Researcher: How does a small protein grip a loop where exposed hydrophobic side chains sit among acidic ones? That is the problem at this site on dihydrolipoamide dehydrogenase from Flavobacteriaceae.

The target is: MKKILTLLFLATLMLTSCRNDDDVDFDTIGQTFEIDRVNFVTPEFVVNIPYPESIQVFDADVVLVYRLEEVIDGREVWEPLPTAPIFLNDVDNTTISYRFNFTSRDIDIYLESNNRNLTPPDLYGNQVFRIVVVPSAFAKNTKVDLLDFNAVQSALHLEF

The starting 76-residue minibinder is: SNLEKAFEYLAEEAAEGASVDELARFGRRAIRVRLKSGSRTPEQLEEAFEARLGETENESLREALREAIDYIRSKQ

Modeller: All structures and outcomes here are computed rather than measured, so real binding may differ. The binder's first helix lays N2, K5, A6 and Y9 against target F87. Its second helix and the following loop supply basic side chains to target E69, E70, E79, D90 and D122. Each round changes the parent, the best binder so far, and only improvements carry forward.

Researcher: What happens to affinity with N2->M and R32->V?

Modeller: Predicted affinity falls. Binder N2 hydrogen-bonds to the backbone of target L88, N89 and T94, while binder R32 pairs with target E69 and E70. Hydrophobic replacements presumably forfeit these interactions, but the variant cannot be placed reliably.

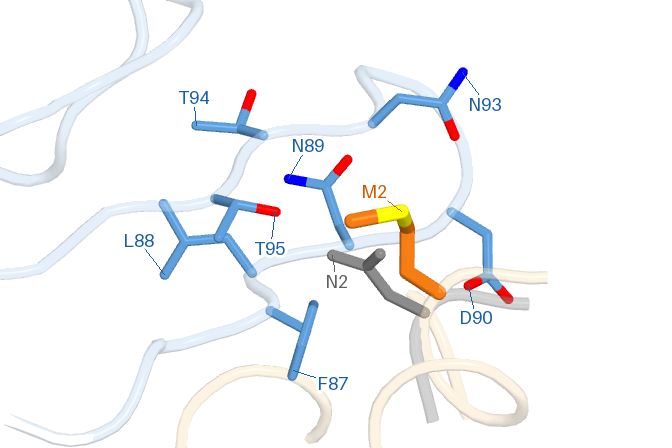
N2->M near target F87, N89 and T94, with the old side chain gray, the new one orange and target residues blue. Here and below, any dashes link polar atoms that lie close in one sampled model; only those that persist from model to model count as bonds in the text.

Researcher: Which way does binding move with K36->R and K75->W?

Modeller: Downward, in the prediction. Binder K36 forms a salt bridge with target D122, and K75, in the binder's fourth helix, grazes target I72. Arginine keeps the charge, and without a dependable pose the decline is unexplained.

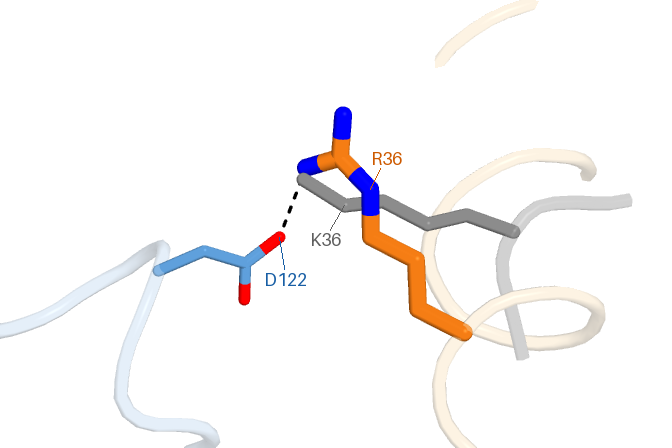
K36->R beside target D122.

Researcher: Give me a call on N2->H and S37->N: keep, cut or indifferent?

Modeller: Cut; predicted binding worsens sharply. Binder S37 only brushes target N89, so the likelier cause is histidine failing to reproduce the hydrogen bonds of binder N2. The variant's placement is uncertain, however.

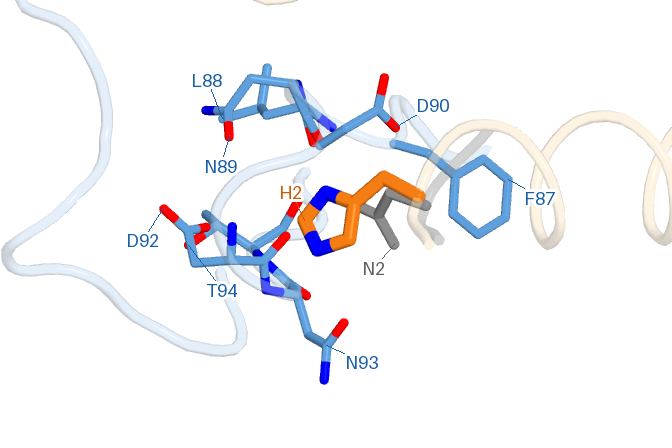
N2->H, overlaid on the parent's pose, near target L88, N89 and T94.

Researcher: Sort A30->N with V33->R: stronger binder, weaker binder or no change?

Modeller: Stronger, as modelled, and both enter the parent. On the binder's second helix, R33 retains valine's contact with target L88 and adds packing against target L123 and a salt bridge to target D122. Its long stem and charged tip seem suited to this mixed patch. Binder N30 newly grazes target F87, so the credit cannot be divided.

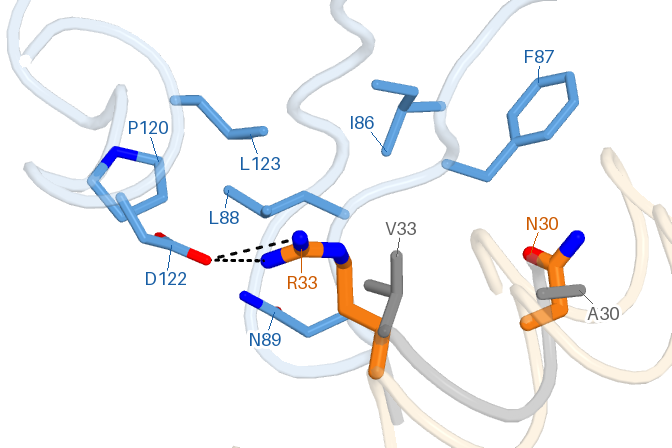
V33->R and A30->N near target F87, L88, D122 and L123.

Researcher: Do F26->Y and R40->V make the association less stable?

Modeller: Yes, it is predicted to be less stable. Tyrosine keeps the packing against target A84 and F87 and adds a hydrogen bond to the backbone of target P85. But valine removes the binder loop's salt bridge to target D90, and binder Y9 loses target F87. Those losses may outweigh the gain.

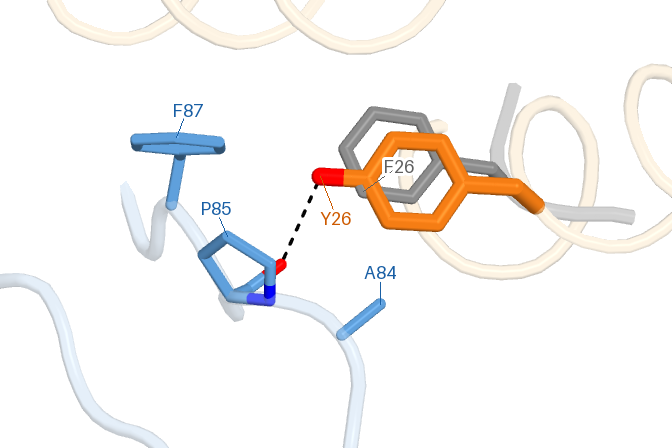
F26->Y beside target A84, P85 and F87.

Researcher: True or false: G17->W with S39->I changes binding very little.

Modeller: False; computed binding deteriorates greatly. In the parent's loops, G17 makes a backbone hydrogen bond to target K3, and S39 skims target N89 and D90. Bulky replacements may strain these loops, though no trustworthy pose emerges.

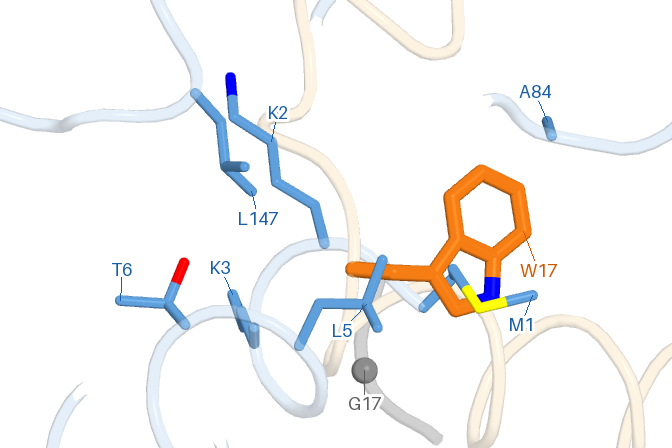
G17->W, overlaid on the parent's pose, near target K2, K3 and L5.

Researcher: What happens to affinity when G17->W comes with F26->Y?

Modeller: Predicted affinity falls steeply, again without a clear placement. Both variants containing binder W17 fare badly, suggesting that this loop needs glycine's flexibility, although neither isolates it.

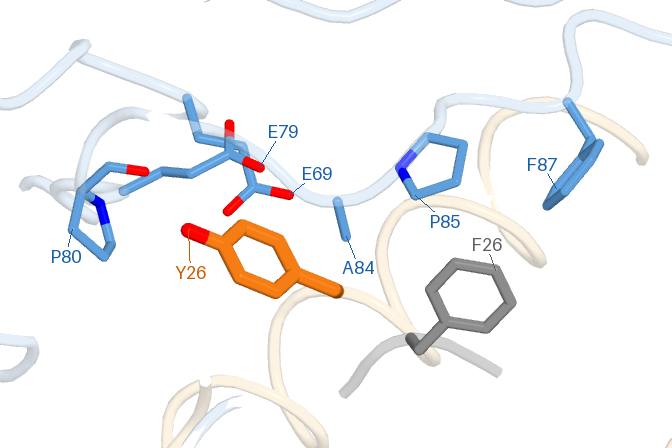
F26->Y, overlaid on the parent's pose, near target A84, P85 and F87.

Researcher: In which direction do E16->K and F26->Q take binding?

Modeller: Upward: predicted binding improves, and both carry forward. Binder position 16, on the first helix, makes no lasting contact either way. Glutamine keeps target A84 but gives up target F87, while binder R29 shifts its packing from target E69 to I86. The contacts offer no clear explanation, though added positive charge may suit this acidic site.

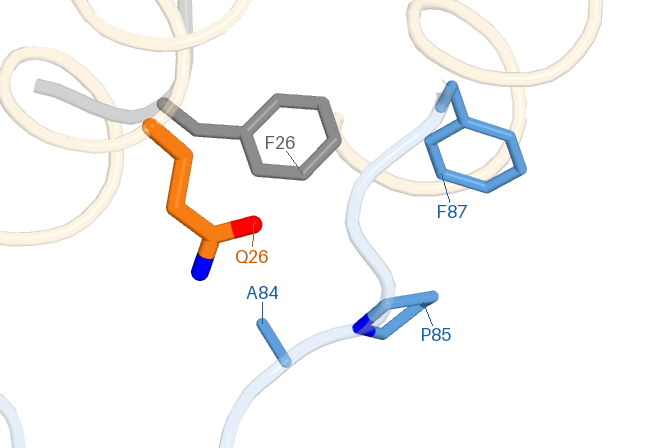
F26->Q beside target A84, P85 and F87.

Researcher: Keep, cut or indifferent on N30->G with A51->T?

Modeller: Cut; modelled binding worsens. Glycine loses a light touch on target F87, and position 51, in the binder's third helix, stays out of contact. Both replacements favor helices less, which may matter more.

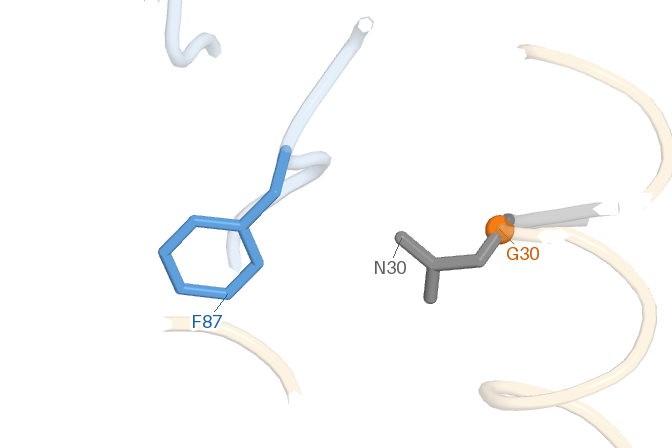
N30->G beside target F87.

Researcher: Is the A6->Y, N30->L variant stronger, weaker or unchanged?

Modeller: Much weaker, by prediction. Both positions still meet target F87, but binder K5 loses that ring, binder Y9 loses target A84, and binder K36 loses its bridge to target D122. A tyrosine in alanine's space may push its neighbors out of position.

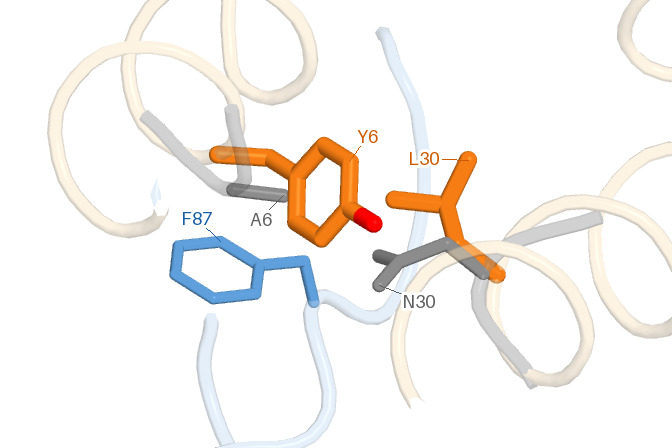
A6->Y and N30->L around target F87.

Researcher: Do K5->N and E22->F destabilize the association?

Modeller: No, it is expected to become more stable, and both join the parent. Asparagine preserves lysine's packing against target F87. On the binder's second helix, phenylalanine reaches target A84, where glutamate had no steady contact. Extra hydrophobic coverage is a plausible reason, but the changes are not tested separately.

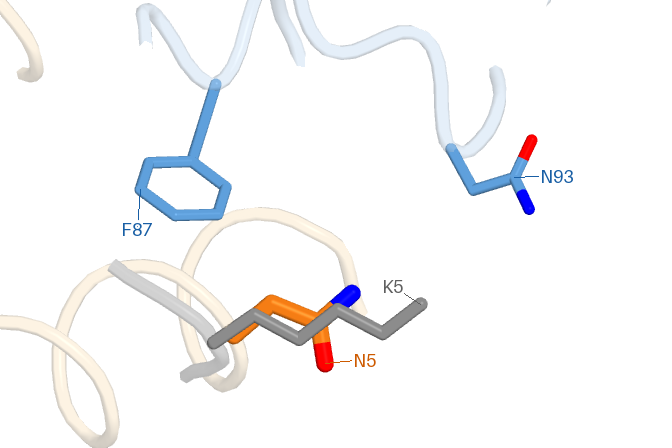
K5->N near target F87 and N93.

Researcher: True or false: N2->M with Y9->L makes little difference.

Modeller: False; predicted binding deteriorates badly, leaving no reliable pose. Methionine lacks the amide that bonds to the target backbone, and leucine probably cannot match tyrosine's reach across target A84, P85 and F87.

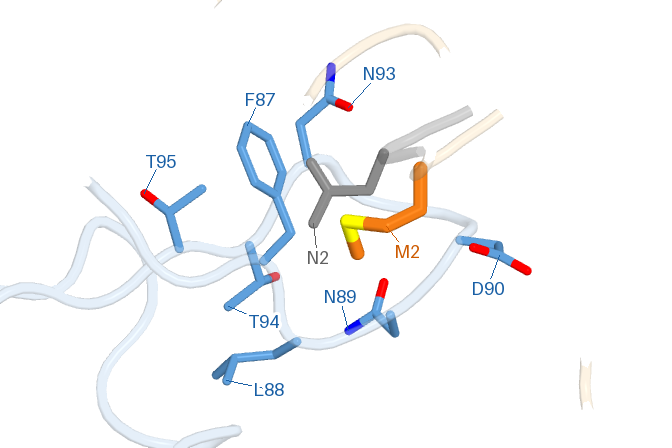
N2->M near target F87, N89, N93 and T94.

Researcher: How does affinity respond to K36->A and E47->R?

Modeller: It holds about steady in the prediction, so the parent stays. Alanine drops the salt bridge to target D122, and position 47, on the binder's third helix, has no lasting contact before or after. Binder R33 also pairs with that aspartate, perhaps making the lysine dispensable.

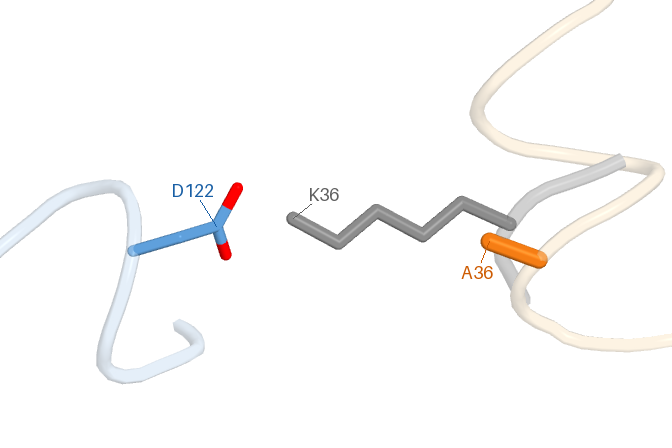
K36->A beside target D122.

Researcher: Which way does binding go with R29->Y and R34->K?

Modeller: Sharply downward, as computed. Tyrosine packs against target E69, E70 and I86, but loses arginine's salt bridges to target E69 and E79. Lysine still bonds to the target backbone, yet no longer bridges to target D90. Binder R32 also loses its bridge to target E69. Packing seems a poor substitute for these charge pairs.

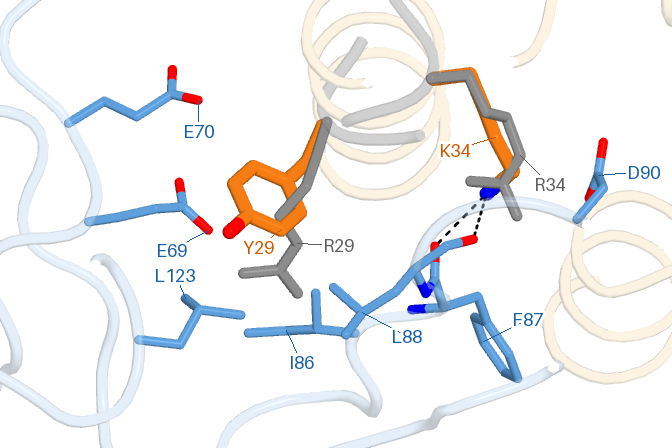
R29->Y and R34->K near target E69, E70, I86 and D90.

Researcher: What is your call on N2->I with R29->N?

Modeller: Cut; expected binding is far worse, and the placement is doubtful. Isoleucine has no side-chain hydrogen bonds to offer target N89 and T94, while asparagine is short and uncharged where arginine reached target E69 and E79. Either could be responsible.

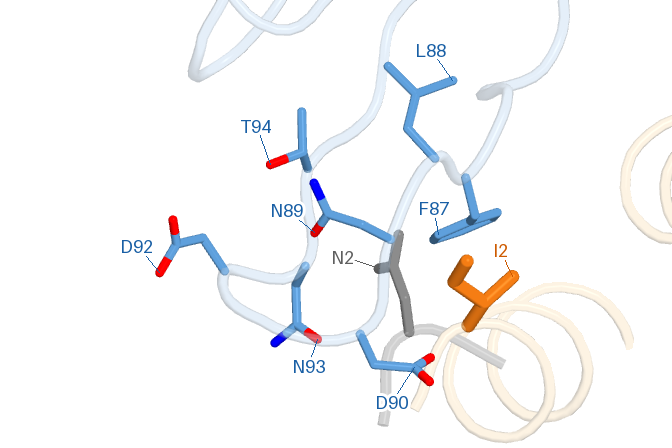
N2->I near target F87, N89 and T94.

Researcher: Where does Y9->A with S39->H belong: stronger, weaker or unchanged?

Modeller: Far weaker, as modelled. Alanine retains target F87 but uncovers target A84 and P85, and binder N2 loses its backbone bond to target D90. Histidine's closer packing against target N89 and V91 apparently cannot compensate.

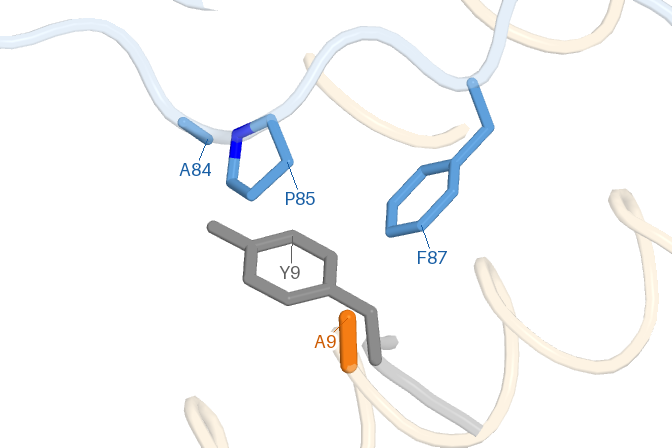
Y9->A beside target A84, P85 and F87.

Researcher: Is the association less stable with R33->W and K36->H?

Modeller: Yes, predicted stability drops. Tryptophan keeps target I86, L88 and L123 and adds target P120, but both salt bridges to target D122 disappear, as does binder N2's backbone bond to target D90. Losing the lysine's bridge is tolerated in an earlier round, so target D122 may need at least one positive partner.

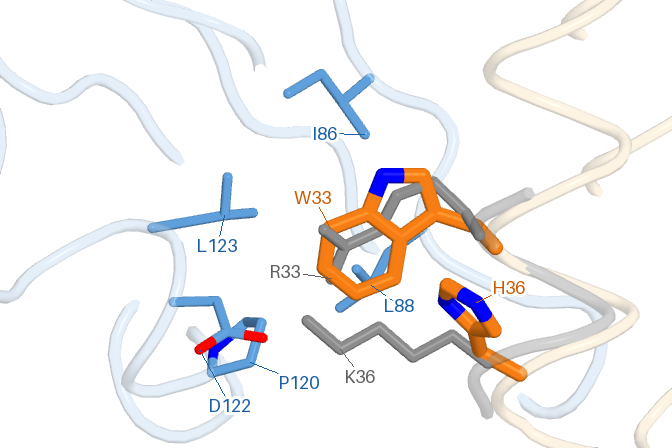
R33->W and K36->H near target L88, P120, D122 and L123.

Researcher: Which design comes out best overall?

Modeller: The one combining K5->N, E16->K, E22->F, F26->Q, A30->N and V33->R. It is predicted to bind far better than the start, with a confidently modelled interface.

Its sequence is: SNLENAFEYLAEEAAKGASVDFLARQGRRNIRRRLKSGSRTPEQLEEAFEARLGETENESLREALREAIDYIRSKQ

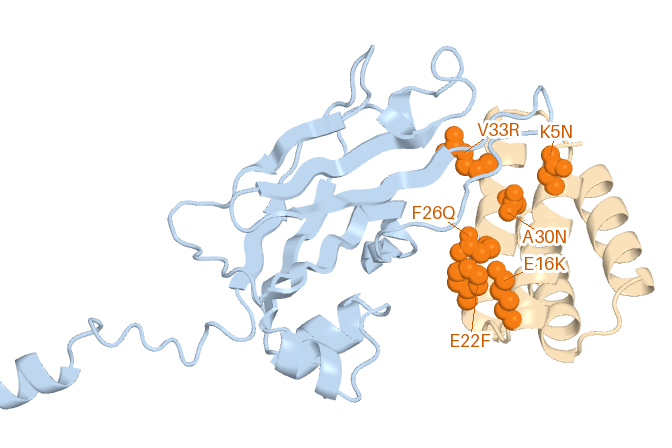
The final complex, with the target pale blue, the binder pale orange and side chains that differ from the start as orange spheres.

Researcher: So what does this target want from a binder?

Modeller: The predictions favor hydrophobic coverage of the target loop from A84 to L88, surrounded by hydrogen bonds and salt bridges. On the binder, that means asparagine at 2 for the target backbone, a small residue at 6, and aromatic rings at 9 and probably 22. Binder arginines serve the acids: 29 and 32 for the target's E69, E70 and E79 cluster, 33 for target D122, and 34 and 40 for target D90.

Because the changes come in pairs, each preference is an inference. Still, the predictions argue against replacing binder N2, shrinking Y9, crowding positions 6 or 17, or trading those arginines for neutral side chains, even ones that add packing.